Side-chain swaps in a minibinder against an AMP-binding enzyme C-terminal domain

The target is an AMP-binding enzyme C-terminal domain-containing protein from Bilateria.

Target sequence: MFPDRKKDLVKLQFGEYVSLGKVESELKACPLVDNICVYADPTKDNCVAIVSPVQQNLEELASSLGKTDLRLEKLCLDDDISKAVLKMLINVGKKARLEKFEFPSRVHLTSERWTPESDLVTAAFKLKRKIIQNRYQEDINRMYS

Starting minibinder sequence: QSMSDEEIKEKLKRRLIKLIRRLKAAKAKGGNSSSLIRRLKLILQFLAAFADDDEDEVEAIMNKIMRALQ

Predicted complex (target, then binder):
């Protein structure tokens, strides 16, 4: 496991530390995840996740649930799809032996692609964490509400 | 309209059964089955996430897939 940068370490309300980079790295093993950004509010006891999904795999999940011919944008808004993605993240996290407070309690799916052109990642595809947080602030607020 | 976990699990199982039947048919004809195998593995991962403590269901379906590959 790589050492965590200080800015990626968040102390939650009851003193537990979340390494955002560690959690993101482990959860990228989920076949539905193209990109993931974990957010942890230090005044809360949990974290949440923003996921840019692998379109082909999300469509396979959707088809299995009888949700055919929906655009990616609609799939990202579908409650059953979001629930299934969260279940997959939790399953991956269990296999990675994440602690309970390291599991996202909620997920927001976005159909937006995270590319250097969108300014959400660097040319090396490293997350621009502050920009992502600002972009999805309304969704983060909703996930914690 | 939200589905329950059990409804999702049931739909995933029905999907797996259909794909296993297609795999058996493709194997009997000597056709390429690599796309079906990839889809089966993916849907099995979805089911495993909903199975929680019911490892017997996941194992039973895995055994059906393995038999279909023989």
């Amino acid at each position: 496991m790589f050492p965590d940068r200080k800015k990626d370490l968040v102390k939650l309300q009851f003193g537990e530390y979340v390494s955002l980079g560690k959690v993101e790295s482990e959860l990228k093993a989920c076949p539905l995840v193209d990109n993931i950004c974990v957010y942890a509010d230090p005044t809360k006891d949990n974290c949440v996740a923003i996921v840019s999904p692998v379109q082909q795999n999300l469509e396979e999940l959707a088809s299995s649930l009888g949700k055919t011919d929906l655009r990616l944008e609609k799939l990202c808004l579908d409650d059953d799809i979001s629930k299934a993605v969260l279940k997959m993240l939790i399953n991956v996290g269990k296999k990675a032996r994440l602690e309970k407070f390291e599991f996202p309690s909620r997920v927001h799916l976005t159909s937006e692609r995270w590319t250097p052109e969108s300014d959400l990642v660097t040319a090396a595809f490293k997350l621009k964490r502050k920009i992502i947080q600002n972009r999805y602030q309304e969704d983060i607020n909703r996930m914690y509400s | 309209q939200s589905m329950s976990d059990e409804e999702i699990k049931e739909k995933l199982k029905r999907r797996l059964i259909k794909l296993i039947r297609r795999l058996k048919a493709a194997k009997a004809k000597g056709g390429n089955s690599s796309s079906l195998i990839r889809r089966l593995k993916l849907i099995l991962q979805f089911l495993a996430a909903f199975a929680d403590d019911d490892e017997d269901e996941v194992e039973a379906i895995m055994n059906k897939i393995m038999r279909a590959l023989q």

All the structures and binding outcomes here come from computation, and none has been measured.

Versus the starting design, the R39I mutant is predicted to be a far weaker binder. Arg39, on the binder's second helix, lies against the target's Glu60 and forms a salt bridge with it. Isoleucine is shorter and uncharged, and the mutant cannot be placed on the target with any confidence. The likely reading is that the charge pair helps anchor the complex. The starting sequence remains the working design.

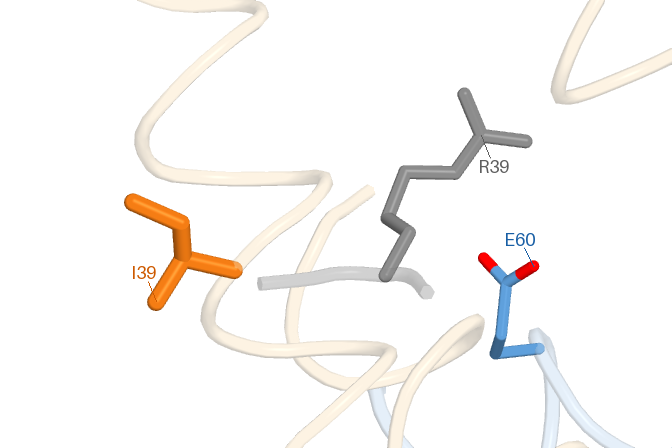
R39I beside the target's Glu60, overlaid on the earlier pose, with the old side chain gray, the new one orange and target residues blue. Here and below, any dashes link polar atoms that lie close in one sampled model; the text counts only contacts that most of the models share.

The K9L/F46L/M66V swaps sharply reduce predicted affinity for the target. The binder's Phe46, on the second helix, sits on a hydrophobic patch formed by the target's Leu32, Leu61 and Met88, while Lys9 and Met66, on the first and third helices, make no lasting contact. No reliable pose emerges, and with three changes at once we cannot say which is responsible. None is kept.

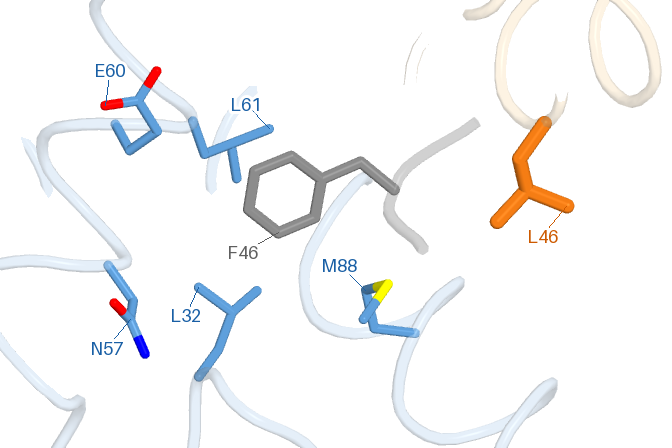
F46L overlaid on the earlier pose, among the target's Leu32, Asn57, Glu60, Leu61 and Met88.

In the S4A/I8Y/I43V mutant, modelled recognition of the target is about the same. Ile8, on the binder's first helix, rests on the target's Leu65 and Lys83. Tyrosine keeps both, reaches Asp80 and Ala84, and hydrogen-bonds to the side chain and backbone of Asp80. Binder Ala4 only grazes Lys83, as serine did, and Val43 meets Glu60 much as isoleucine did. Elsewhere, binder Phe46 picks up Glu60 and Asp52 pairs with Lys87, while Arg15 loses its hydrogen bond to the target's Ser63. The added contacts bring no net benefit, so the working design stands.

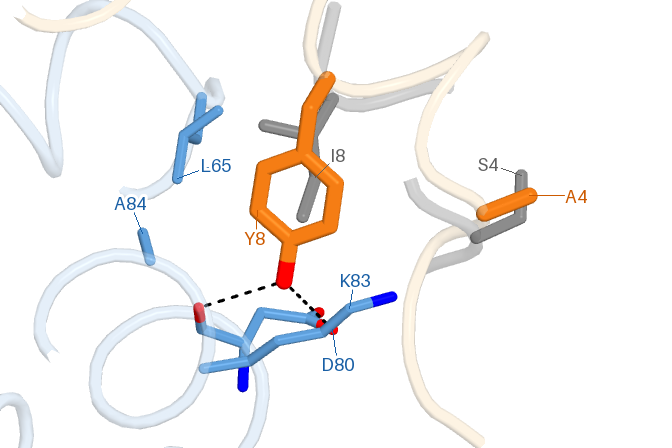
I8Y and S4A with the target's Leu65, Asp80, Lys83 and Ala84.

M3H/S4Y/D5Q is predicted to leave the binder holding the target less tightly. Met3, in the binder's N-terminal loop, lies on the target's Leu65 and Asp80 and makes backbone hydrogen bonds to Asp80 and Lys83; histidine holds none of these steadily. Binder Asp5 bridges to Lys83 and Lys87, whereas neutral glutamine merely brushes Lys87. Tyr4 finds a hydrogen bond to the Asp80 backbone, and a few contacts shift farther along the binder, but these apparently do not repay the lost grip at the N-terminus. The swaps are dropped.

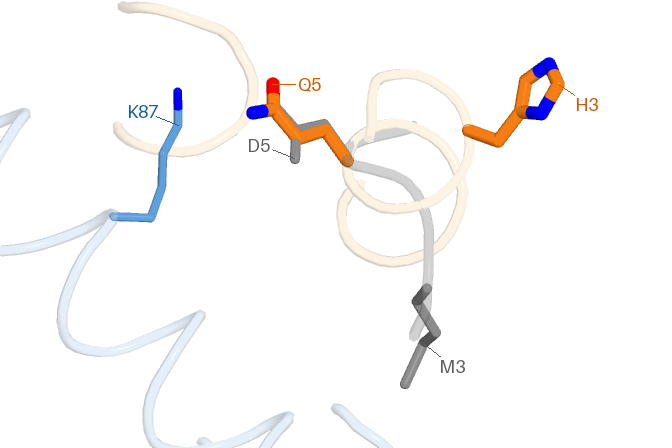
M3H and D5Q near the target's Lys87, with the old binder overlaid on the new pose.

Introduced into the binder, K11A gives a computed affinity that is essentially conserved. Lys11, on the first helix, touches the target's Leu65, and alanine still does. That suggests the contact needs only the base of the side chain, with little help from the charged tip. With nothing gained, Lys11 stays.

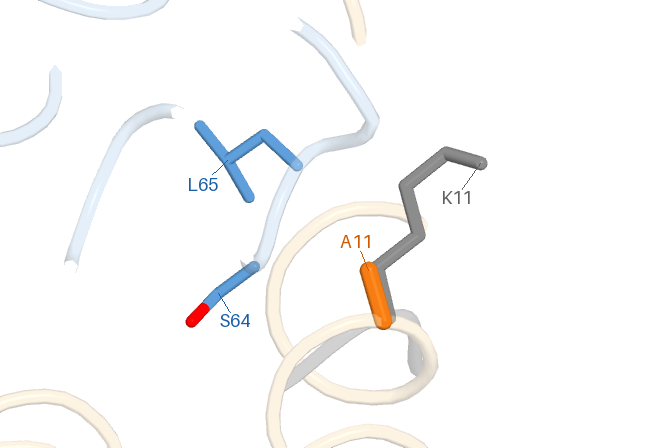
K11A next to the target's Ser64 and Leu65.

Predicted binding under S2E/K11F/L12N is severely impaired. In the working design, binder Ser2 skims the target's Asp80, Lys11 touches Leu65, and Leu12 is just within reach of Leu61, Ser64 and Leu65. The mutant has no dependable pose. Glutamate near an aspartate could be repelled, and polar asparagine seems a poor partner for two leucines, but neither effect can be separated from the new bulk at position 11. All three are discarded.

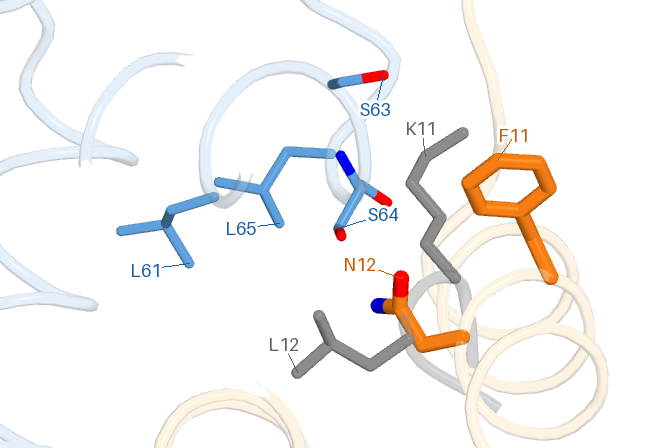
L12N and K11F with the target's Leu61, Ser63, Ser64 and Leu65.

Against the working design, L12K/A48G/A49I is expected to be a much weaker binder, and it is not kept. On the binder's second helix, Ala49 fits against the target's Lys87, Met88 and Asn91, and Ala48 is at the fringe, near Asn91. No convincing complex is found. Isoleucine may crowd the space alanine occupies, glycine may loosen the helix, and lysine at 12 would bring a charge toward the target's leucines. Any of these could contribute.

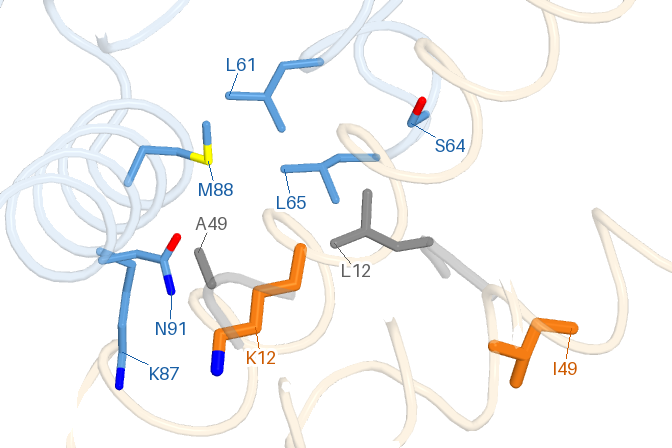
A49I and L12K overlaid on the earlier pose, with the target's Leu61, Ser64, Leu65, Lys87, Met88 and Asn91.

The I8L swap lowers predicted affinity for the target. Leucine keeps isoleucine's contacts with the target's Leu65 and Lys83 and adds Asp80. Nearby, binder Ser2 gains a hydrogen bond to Asp80, but Met3 comes away from Leu65. Perhaps moving the side-chain branch unsettles the packing around Leu65, though the contacts alone do not clearly explain the loss. Ile8 is retained.

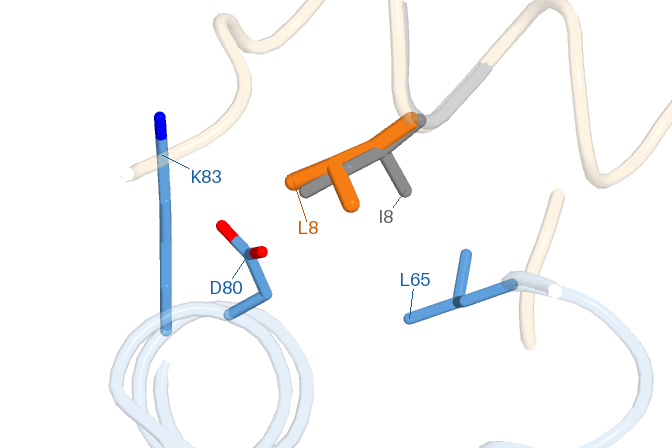
I8L against the target's Leu65, Asp80 and Lys83.

In the Q1A/R15N/A48E mutant, recognition of the target is predicted to be far poorer. Binder Gln1 and Ala48 hardly meet the target, but Arg15, on the first helix, forms a salt bridge with Glu60, hydrogen-bonds to Ser63 and lies along Ser64. Asparagine has neither its reach nor its charge, and no trustworthy pose results. Losing the arginine is the natural suspect, although it is not tested alone. The working design is unchanged.

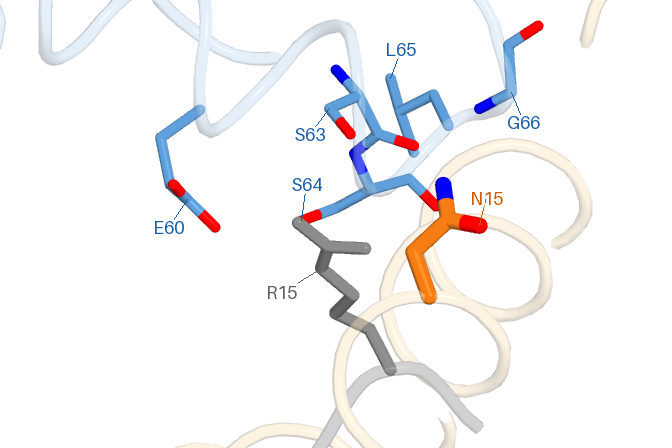
R15N overlaid on the earlier pose, facing the target's Glu60, Ser63, Ser64 and Leu65.

By prediction, F46L on its own leaves the binder gripping the target more tightly. Leucine keeps the ring's contacts with the target's Leu61 and Met88 and gives up Leu32, which the binder's Leu42 now takes over. A smaller hydrophobe may let the second helix settle more comfortably on this patch. It also suggests that the earlier K9L/F46L/M66V failure arose from the other two swaps or from the combination. F46L is carried into the working design.

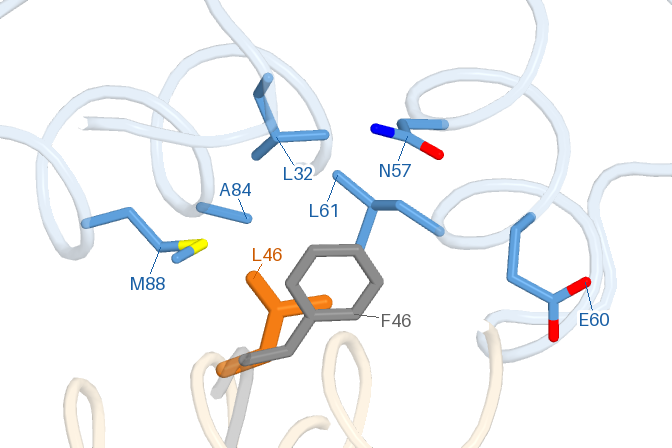
F46L with the target's Leu32, Asn57, Glu60, Leu61, Ala84 and Met88.

Placed in this new background, R39Y gives a modelled affinity that is badly compromised. Tyrosine offers bulk and a hydroxyl, but it cannot replace the arginine's salt bridge to the target's Glu60, and the pose becomes uncertain. Since an aliphatic and an aromatic replacement both fare so poorly, positive charge is probably what this position needs. Arg39 stays.

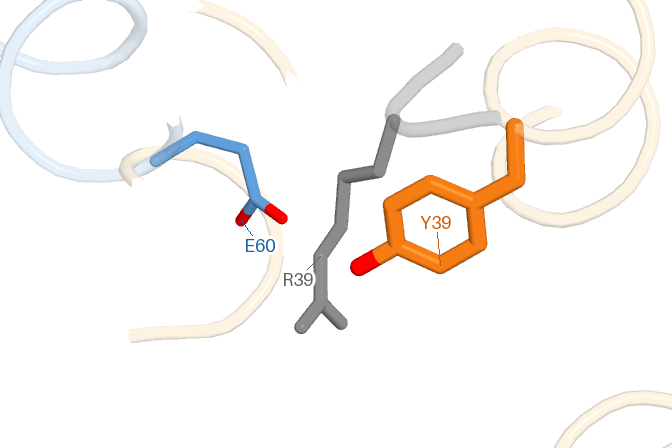
R39Y overlaid on the earlier pose, beside the target's Glu60.

Computed binding under I8F is preserved at roughly the same level. In the current working design, binder Ile8 rests only on the target's Leu65, and phenylalanine extends that to Asp80 and Lys83. As with the tyrosine-containing mutant, a ring fits here without evident profit, possibly because the extra surface it covers belongs to charged residues. The swap is not adopted.

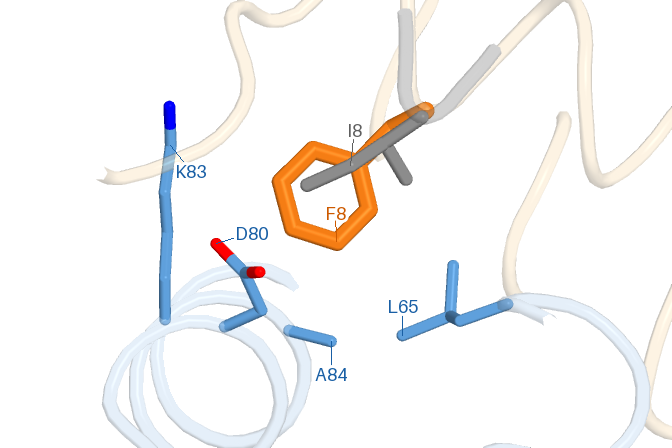
I8F with the target's Leu65, Asp80, Lys83 and Ala84.

Compared with the working design, S4D/I8W/A49S is predicted to be by far the weaker binder. Tryptophan at binder position 8 spreads over the target's Leu65, Asp80, Lys83 and Ala84, Ser49 keeps alanine's contacts with Lys87 and Asn91, and Asp4 loses serine's faint touch on Lys83. Elsewhere, binder Leu42 leaves Leu32 and Asp53 loses a hydrogen bond to Asn91. The large ring might lever the binder out of position, or serine might weaken its helix, but the cause is unresolved. These swaps are set aside.

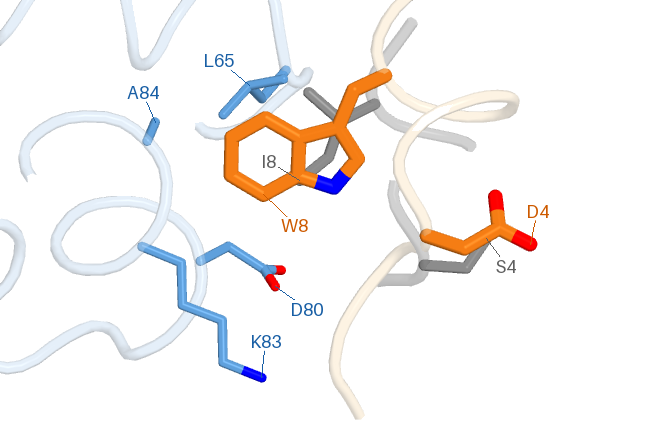
I8W and S4D with the target's Leu65, Asp80, Lys83 and Ala84.

The L12V swap reduces the affinity expected for the target. Binder Leu12 now only grazes the target's Ser64. Valine grazes Ser64 and Leu65, and binder Gln45 gains a contact with Pro31, so lost contacts do not account for the result. Valine is smaller and less at home in a helix, which may leave this corner less well supported. Leucine is kept.

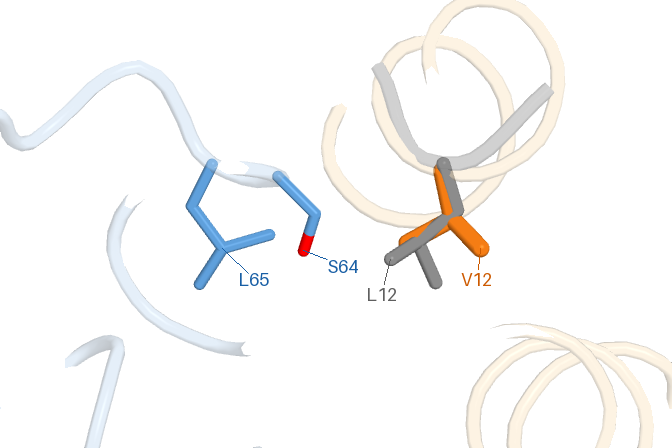
L12V near the target's Ser64 and Leu65.

In the M3Y/A49W/F50A mutant, modelled recognition of the target is much poorer. All three swaps alter established contacts: binder Met3 with the target's Leu65, Asp80 and Lys83, Ala49 with Lys87 and Asn91, and Phe50 with Ala84 and Lys87. The mutant does not settle into a credible pose. Tryptophan may be too large for the alanine site, and removing the neighboring ring probably leaves a gap, but the blame cannot be divided. Nothing is carried forward.

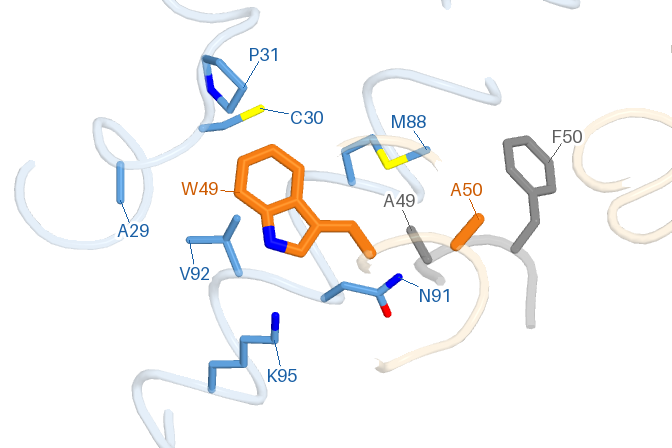
A49W and F50A with target residues including Pro31, Met88, Asn91 and Lys95.

S2N/L12F/E57V is predicted to leave the binder attached more tightly. Where binder Leu12 only grazed the target's Ser64, phenylalanine makes full contact with Leu61, Ser64 and Leu65. Asn2 stays at the margin, near the target's Asp79 and Asp80, and position 57 on the binder's third helix makes no steady contact before or after. Binder Asp53 gives up a hydrogen bond to Asn91. Better filling of the hydrophobic space at 12 is the most plausible explanation, and fits the valine result, but L12F is not isolated. All three swaps join the working design.

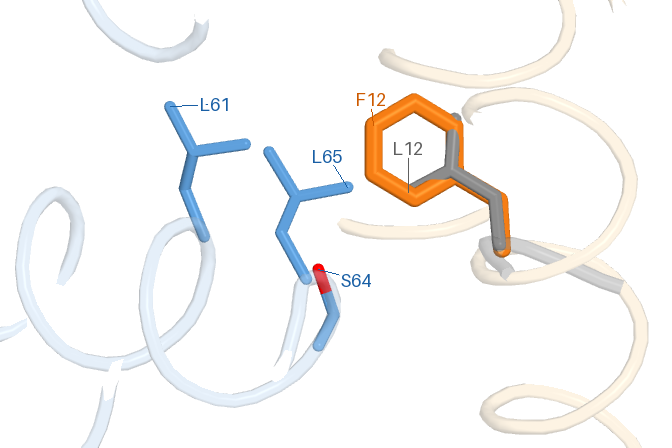
L12F against the target's Leu61, Ser64 and Leu65.

The best design overall is therefore S2N/L12F/F46L/E57V, which has a confidently modelled interface and is predicted to bind far better than the start.

Final sequence: QNMSDEEIKEKFKRRLIKLIRRLKAAKAKGGNSSSLIRRLKLILQLLAAFADDDEDVVEAIMNKIMRALQ

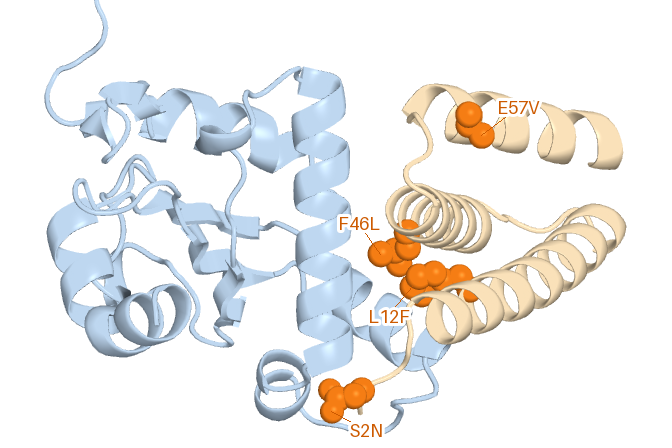
The whole final complex, with the target pale blue, the binder pale orange and the side chains that differ from the start as orange spheres.

For this target, the predictions favor a hydrophobic center with complementary charges around it. The target's Leu32, Leu61, Leu65 and Met88 are covered by the binder's Met3, Ile8, Phe12, Leu42 and Leu46, with Phe50 alongside on Lys83, Ala84 and Lys87. Fit seems to count for more than size: leucine is preferred to phenylalanine at 46, while phenylalanine appears to suit 12. At 8, isoleucine is enough, phenylalanine or tyrosine is tolerated, and leucine is worse. Position 11 can be as small as alanine.

Around that center, the predictions favor arginines at binder positions 39 and 15 facing the target's Glu60, with the firmest evidence at 39, and an aspartate at 5 facing Lys83 and Lys87. In the final model the binder's Asp52 also pairs with the target's Lys94, though that bridge is untested. The clearest things to avoid are an uncharged residue at 39 and valine at 12. On the weaker evidence of combined swaps, it also looks prudent to keep Met3, Ala49 and Phe50, and to avoid polar or charged residues at 12 and tryptophan at 8.